The target is a virulence factor from Bacteroidota: MLSATSLFSKAQELPLKTWKGNDRNPLVLYISGDGGFNTFTNGFCASVNKKGYTVTALNSRSYFWSKISPEQAAAAISAYIDDAFKSRAGQQLILLGYSFGGDVSPFIINRLSASAKKHLASVILMDPSTSTDFEIHVSDMWGKPKKRSMDVIAEINKMGNHKTAIILGEDGKDFPLRSVSLKNFRSERLPGGHHFAGNTDGLAATIQKYM

The starting design is a 94-residue minibinder: SKEDEEILKELSKYPLSELLSLVKEAVDSGDERLFSIVVAAIKKKFGSFESFFNFMLKFAEKNFDDKKKKQFAFFFLDFADQNGLMDYVKLRRN

This is the structural model for those sequences.
């Protein structure tokens, strides 16, 4: 018989950081890349917050250090969303996934509880890749990146009618936008590579169009 | 911090072999603060970031199992980020 603690993914302690904004605006849930709360993420989240949004960032380096199932991640994030919206005037959620966070976001979105999913107004995927296994890997530092077991494009194509944007850096030119079949989908390519040349204020202004 | 700068000055006097032993200790214990200071001291012994970076990668490959290489890699990535060196470190995901 499995232990009760291994079966209960109640509001697991998610490694979160929050920049408080105006509660009448949508809540931005940002899922970081494998750099965690690095200079780019701190700068970008601050820039979005400066536009009036509360930004809650999930530290993917910490949370996905060991493999986590999509079901477990979605359950924990659903519980967070349910709890966060008990006390807000603004009832809309923007889910923003950067890099690794963009890879896992479609799988999480498609497994959100009905109560959590009702808040989801917009999805923004920033410089995603085409595969993941819900675990942080360092393949870029030690050699060639490896194709992982879960197909990001196929999962994106299951994401219903949510307003969705895919924002690509220069290094993302291999991302197969032609294979994306979502009806309510836009894309934009920006200069400056994977960190968009550190222009986090400009990036926040650009992505605000898709919020 | 001022304390970290003072520790860095003192560690900069140590031979490379002793600094590398401290890197192993920092990775084994998960001590990112120690890692950052010791790696800064090691970097001073190299004439270029490229030679320092390649040396540290080879050192990690020889000296750590896969789990500790992962800890090393992310401690090193944080070091590069905090010191404005990310342009020299290629980070890529699947």
């Amino acid at each position: 018989m499995l232990s009760a603690t291994s079966l209960f993914s109640k509001a697991q302690e998610l490694p979160l950081k929050t920049w408080k904004g105006n509660d009448r605006n949508p809540l931005v849930l940002y899922i970081s890349g494998d750099g965690g709360f690095n200079t780019f993420t701190n700068g970008f989240c601050a820039s979005v917050n400066k536009k009036g949004y509360t930004v809650t960032a999930l530290n993917s380096r910490s949370y996905f250090w060991s493999k986590i199932s999509p079901e477990q991640a979605a359950a924990a994030i659903s519980a967070y969303i349910d709890d966060a919206f008990k006390s807000r005037a603004g009832q809309q959620l923007i889910l923003l996934g950067y890099s690794f966070g963009g890879d896992v976001s479609p799988f999480i979105i498609n497994r959100l509880s009905a109560s959590a999913k009702k808040h989801l107004a917009s999805v923004i995927l920033m410089d995603p890749s085409t595969s993941t296994d819900f675990e942080i890997h360092v393949s870029d530092m030690w050699g060639k990146p490896k194709k992982r077991s879960m197909d990001v494009i196929a999962e994106i194509n299951k994401m219903g009618n949510h307003k969705t944007a895919i924002i690509l850096g220069e290094d993302g030119k291999d991302f197969p936008l032609r294979s994306v079949s979502l009806k309510n989908f836009r894309s934009e390519r920006l200069p400056g590579g994977h960190h968009f040349a550190g222009n986090t204020d400009g990036l926040a202004a650009t992505i605000q169009k898709y919020m | 911090s001022k304390e970290d700068e003072e520790i860095l000055k003192e560690l900069s006097k140590y031979p490379l072999s002793e600094l590398l032993s401290l890197v192993k200790e920092a990775v084994d214990s998960g001590d990112e603060r120690l890692f950052s200071i010791v790696v800064a001291a090691i970097k001073k012994k190299f004439g270029s970031f490229e030679s320092f970076f390649n040396f540290m990668l080879k050192f990690a490959e020889k000296n750590f199992d896969d789990k500790k290489k992962k800890q090393f890699a992310f401690f090193f990535l944080d070091f590069a980020d905090q010191n404005g060196l990310m342009d020299y470190v290629k980070l890529r995901r699947n």

The site is mostly loops and short stretches of helix, where the target's hydrophobic Trp65, Ile136, Val138, Met141 and Trp142 lie among polar residues such as Asp34, Thr39, Arg61 and Glu135. The binder meets it with helix 4, helix 5 and its C-terminal tail. All structures and binding changes here are computed by a model, not measured.

The first candidate, Arg93→Gly, is predicted to be harmless but no gain. In the binder's tail, Arg93 hydrogen-bonds to target Ser99 and rests against it and Phe100. Glycine instead makes backbone hydrogen bonds to target Ser99 and His194, and binder Asn94 adds one to target Asp34, which may make up for the missing side chain. The start remains the running best.

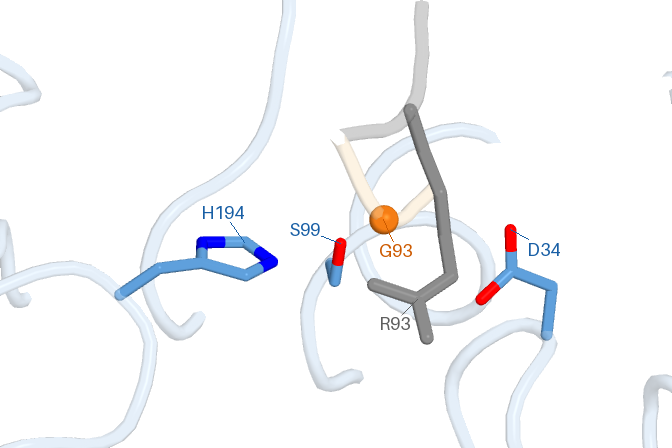
Arg93→Gly with target Asp34, Ser99 and His194, the old binder overlaid on the new pose (old side chain gray, new orange, target blue). Only one of the repeated predictions is pictured each time, with dashes for its possible hydrogen bonds; only those that persist from model to model count as bonds in the text.

Gly30→Leu/Lys90→Ser comes out ahead in the prediction and becomes the running best. Both positions are in binder loops: residue 30 has no steady target contact in either form, and residue 90 only grazes target Asp140 and Met141 before and after. Elsewhere, binder Leu57 gains contact with target Met141 and a backbone hydrogen bond to Trp142, and binder Lys69 settles against that tryptophan. The benefit may be indirect, and neither mutation can be credited alone.

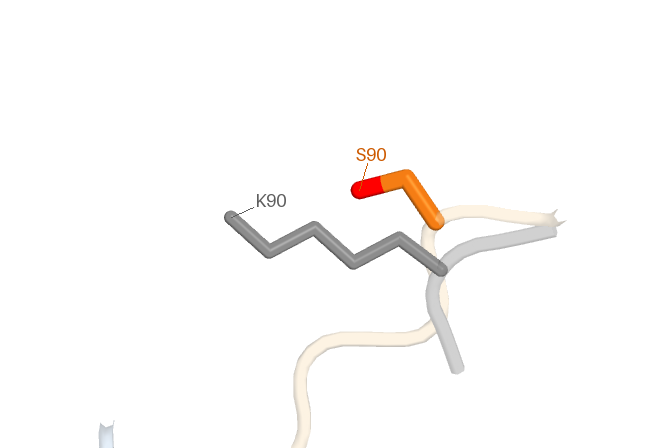
Lys90→Ser, with no target residue near enough to draw.

Leu77→Tyr, in helix 5, is predicted to be harmful and is dropped. The leucine lightly touches target Arg61 and Met141, whereas tyrosine presses on Gly35 and Met141 and hydrogen-bonds to Asn38. However, binder Phe53 and Leu57 lose target Met141, and Leu57 loses its hydrogen bond to target Trp142. The larger ring seems to win its contacts at the expense of helix 4.

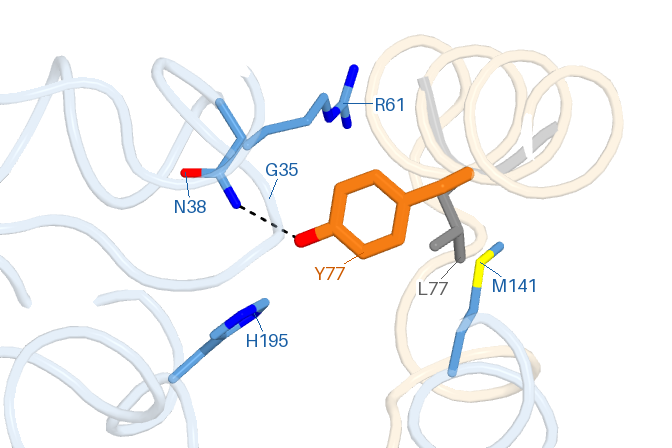
Leu77→Tyr with target Gly35, Asn38, Arg61, Met141 and His195.

For Gln71→Ile, the predicted effect is positive, and the mutation is carried forward. Either residue only brushes target Trp65, and binder Phe53 loses its contact with target Met141, so the contacts do not explain the gain. A nonpolar side chain may simply suit this spot on helix 5, near an aromatic ring.

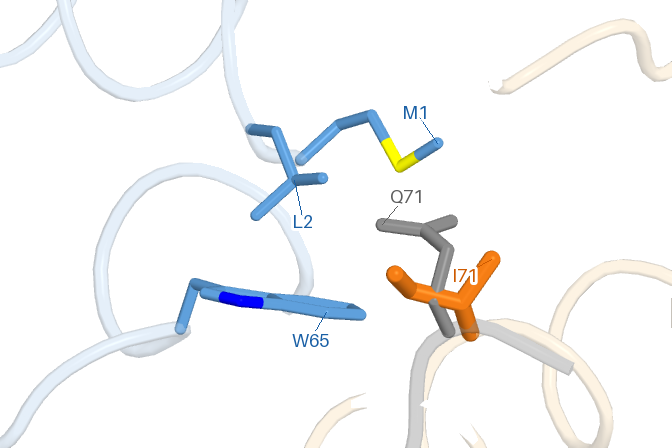
Gln71→Ile with target Met1, Leu2 and Trp65.

Ser21→Ala comes out level in the prediction and is not kept. This helix 2 position makes no lasting contact with the target, with or without its hydroxyl.

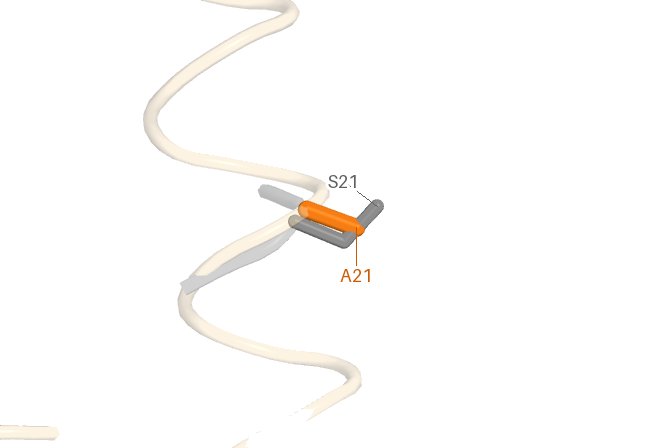
Ser21→Ala, with no target residue in drawing range.

Arg93→Gly, now made on the current running best, is again predicted to be neutral and is left out. Here the arginine only skims target His194, and the glycine only skims target Asp34 and Ser99. Binder Leu91 picks up contact with target Met141, to no evident benefit.

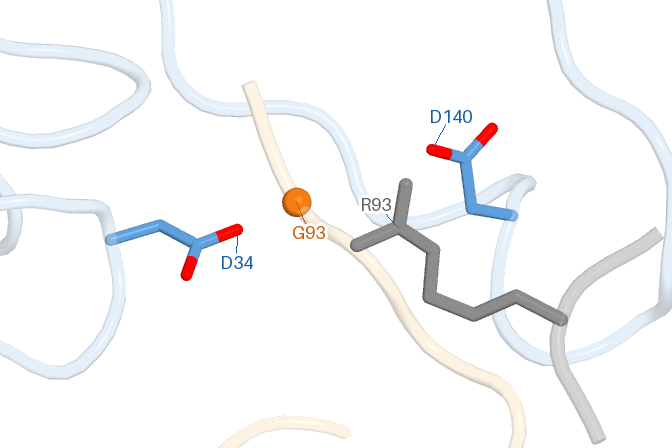
Arg93→Gly with target Asp34 and Asp140, the old binder overlaid on the new pose.

Phe76→Leu is predicted to stabilize the complex and joins the running best. Although this helix 5 phenylalanine lies against target Met141 in the starting design, it has no steady target contact by now, and neither does leucine. The difference appears in the tail, where binder Arg92 gains salt bridges to target Asp34 and Asp140. The smaller side chain may let the tail settle differently, bringing a positive charge to these acidic residues.

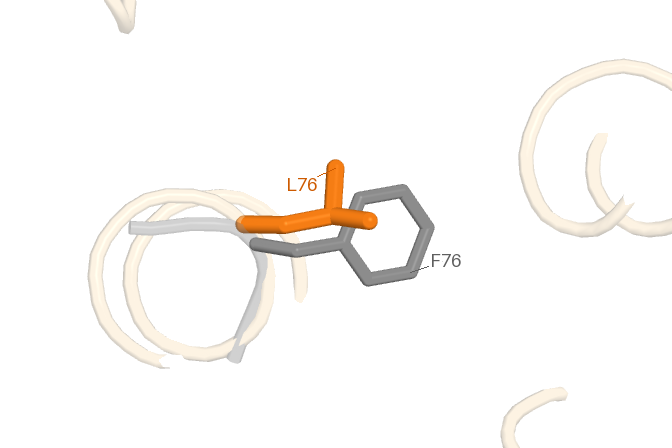
Phe76→Leu, with no target residue close enough to show.

Lys69→Leu comes out far behind in the prediction and is discarded. From helix 5, lysine lies against target Trp142, while leucine hardly reaches it or Val138. The pose shifts, binder Leu57 loses its hydrogen bond to target Trp142, and binder Glu61 loses both that ring and a salt bridge to target Lys144. A long, flexible chain with a positive tip can lie along an indole ring, which a shorter, branched one probably cannot match.

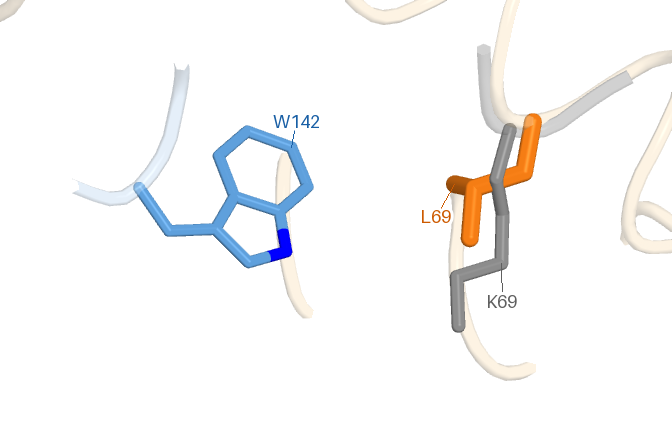
Lys69→Leu with target Trp142.

Phe74→Gln is predicted to destabilize the complex greatly, so the running best stands. The phenylalanine projects from helix 5 among target Asp34, Arg61, Trp65, Ile136 and Val138, and glutamine keeps only Trp65. The binder shifts, its Lys70 parting from target Ile136 and its Glu61 from target Lys144. New contacts, including a salt bridge from binder Asp81 to target Arg61, do not compensate. A polar amide appears to be a poor filling for this largely hydrophobic pocket.

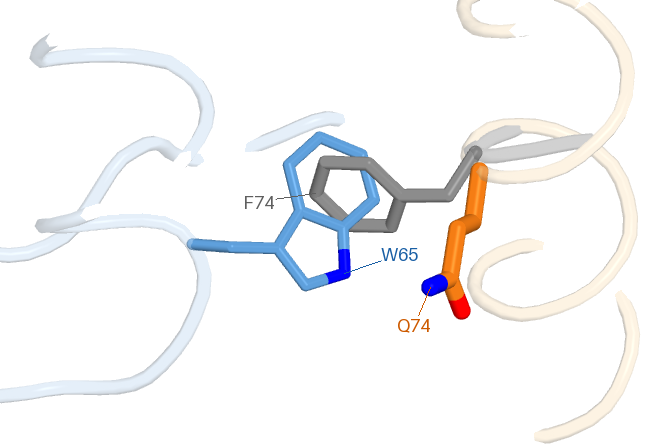
Phe74→Gln with target Trp65, the old binder overlaid on the new pose.

The predicted effect of Arg93→Glu is negative, and arginine stays. In the running best, it forms a salt bridge with target Asp127 and leans on His194. Glutamate hydrogen-bonds to target Asn38, His195 and the Gly35 backbone, but sits close to Asp34, where the like charges probably repel. The pose also moves, costing binder Leu57 its hydrogen bond to target Trp142 and binder Lys70 its salt bridge to target Glu135.

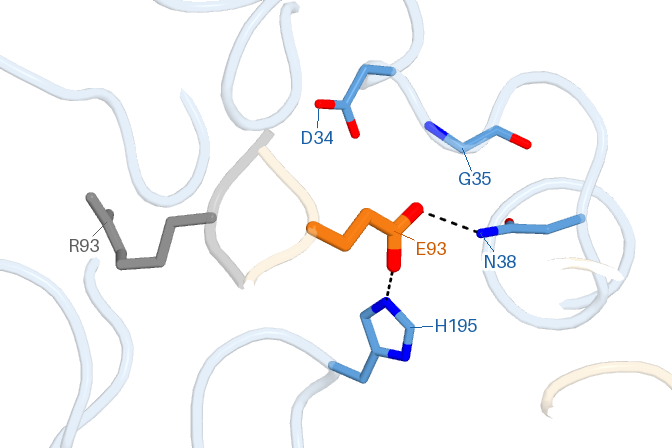
Arg93→Glu with target Asp34, Gly35, Asn38 and His195, the old binder overlaid on the new pose.

Lys70→Tyr is predicted to be very harmful and is set aside. This helix 5 lysine hydrogen-bonds to the backbone of target Trp65 and Ile136, lies along those residues and Val138, and pairs with Glu135. With tyrosine, the binder cannot be placed reliably, so its new contacts are unknown. Lysine likely fits because it offers both a hydrocarbon stem for the nonpolar residues and a charged tip for the backbone oxygens and carboxylate.

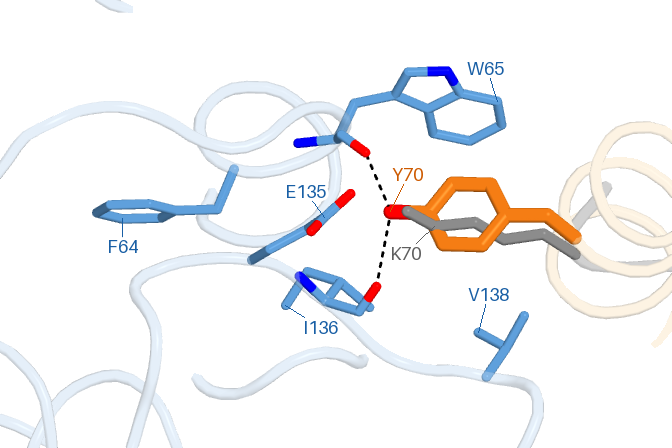
Lys70→Tyr with target Phe64, Trp65, Glu135, Ile136 and Val138.

Leu91→Ile leaves the prediction about where it is and is not adopted. In the tail, leucine has no consistent target contact and isoleucine just grazes target Asp140, so swapping these similar side chains changes little at the interface.

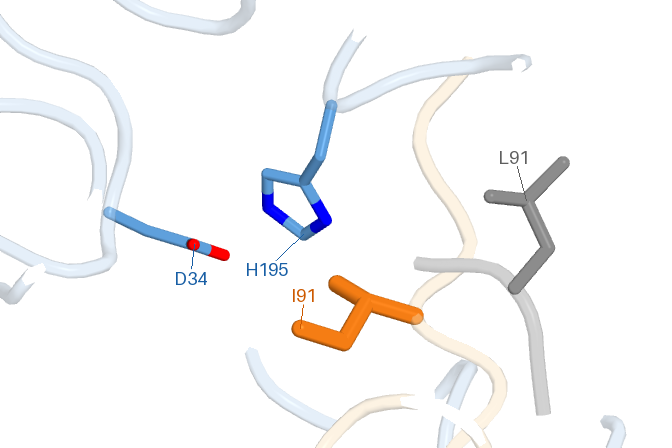
Leu91→Ile with target Asp34 and His195, the old binder overlaid on the new pose.

Glu32→Gln is predicted to be harmless, without displacing the running best. Neither the acid nor the amide holds a target contact from this helix 3 position, which suggests that its charge matters little.

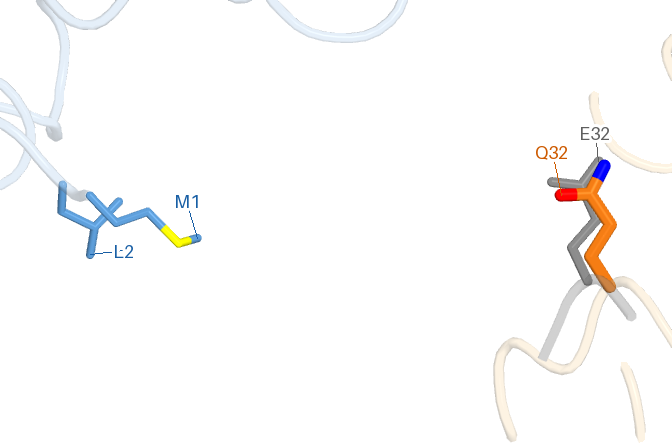
Glu32→Gln with target Met1 and Leu2.

Asp81→Glu/Arg93→Glu falls far behind in the prediction and is rejected. On helix 5, Glu81 keeps the aspartate's hydrogen bonds and packing with target Thr39. In the tail, residue 93 trades target Asp127 and His194 for hydrogen bonds to Asn38 and His195. Binder Leu57 and Lys69 lose interactions with target Trp142, and binder Ala73 loses target Val138, although binder Phe74 and Leu91 gain target Met141. The drop exceeds that for Arg93→Glu alone, suggesting that both mutations contribute.

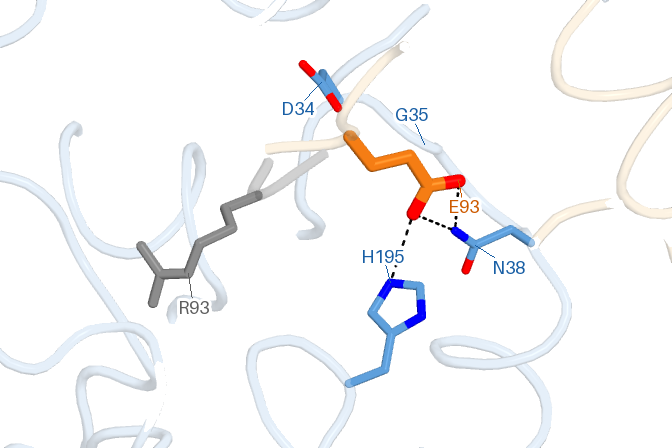
Arg93→Glu in the double mutant, with target Asp34, Gly35, Asn38 and His195 and the old binder overlaid on the new pose.

For Leu57→Phe, in helix 4, the predicted effect is strongly negative, and leucine is retained. Both side chains sit against target Met141 and Trp142, but phenylalanine forfeits the backbone hydrogen bond to Trp142. Binder Ala60 and Glu61 make new interactions with that tryptophan, while salt bridges disappear between binder Glu61 and target Lys144 and between binder Arg92 and target Asp34 and Asp140. The extra bulk may disturb the fit well beyond its own position.

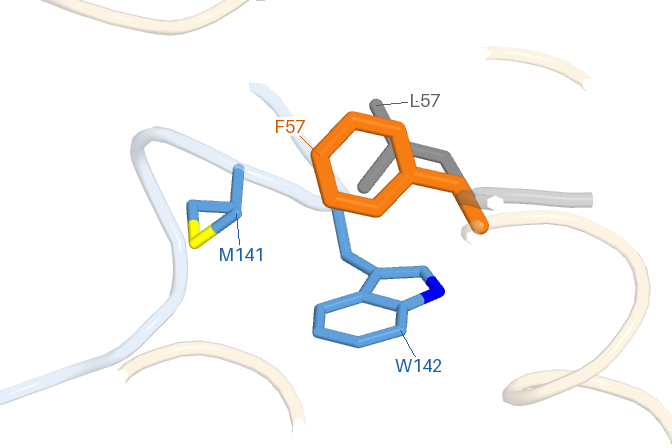
Leu57→Phe with target Met141 and Trp142.

Asp81→Glu on its own is predicted to destabilize the complex and is not kept. Glutamate still hydrogen-bonds to the backbone and side chain of target Thr39 but no longer nestles against it. That packing survives in the double mutant, which also fares poorly, so its loss is at most a partial explanation. The longer, more flexible side chain may be costlier to hold in the same hydrogen bonds.

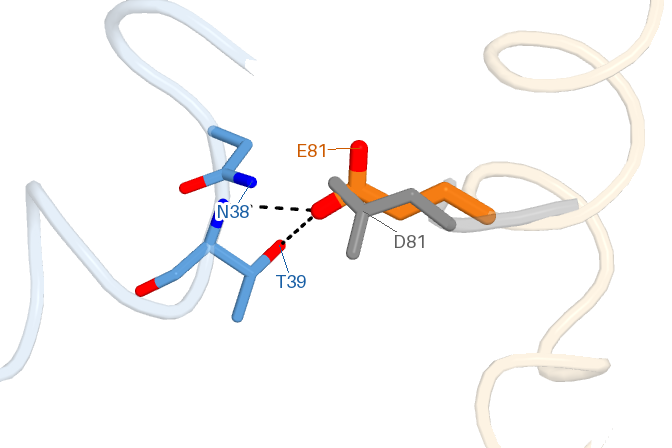
Asp81→Glu with target Asn38 and Thr39.

The best design overall carries Gly30→Leu/Gln71→Ile/Phe76→Leu/Lys90→Ser and comes out far ahead of the start in the prediction, with a confidently modelled interface: SKEDEEILKELSKYPLSELLSLVKEAVDSLDERLFSIVVAAIKKKFGSFESFFNFMLKFAEKNFDDKKKKIFAFFLLDFADQNGLMDYVSLRRN

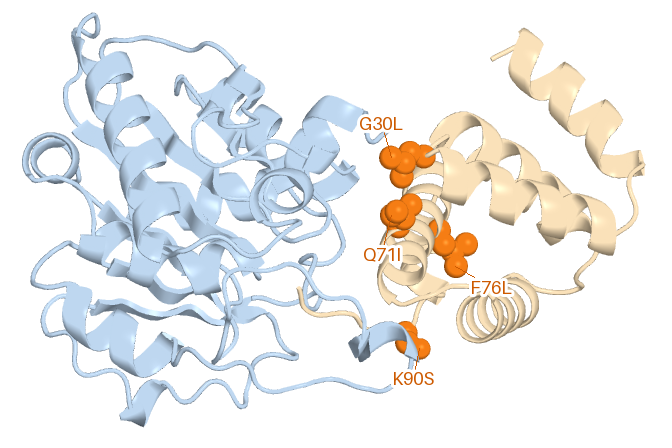
The final complex, with the target pale blue, the binder pale orange and side chains that differ from the start as orange spheres.

Against this target, the predictions favor keeping the central contacts of helices 4 and 5. On the binder, that means an aromatic Phe74 in the pocket by target Trp65 and Ile136, and Lys70 reaching target Glu135 and the nearby backbone. A moderately sized Leu57 and a long Lys69 suit the target's Met141 and Trp142 patch, and a short Asp81 suits target Thr39. Binder Ala73 on that patch and the salt bridges from binder Glu61 and Asp78 to target Lys144 and Arg61 also take part, though no mutation tests them. In the tail, Arg92 and Arg93 pair with acidic target residues, and position 93 tolerates glycine in earlier designs.

The predictions disfavor larger rings at binder positions 57 and 77, a polar amide at 74, leucine at 69, tyrosine at 70 and glutamate at 81 or 93. The predicted gains come from positions with little direct target contact, such as Ile71 and Leu76, which leave the main interface side chains in place.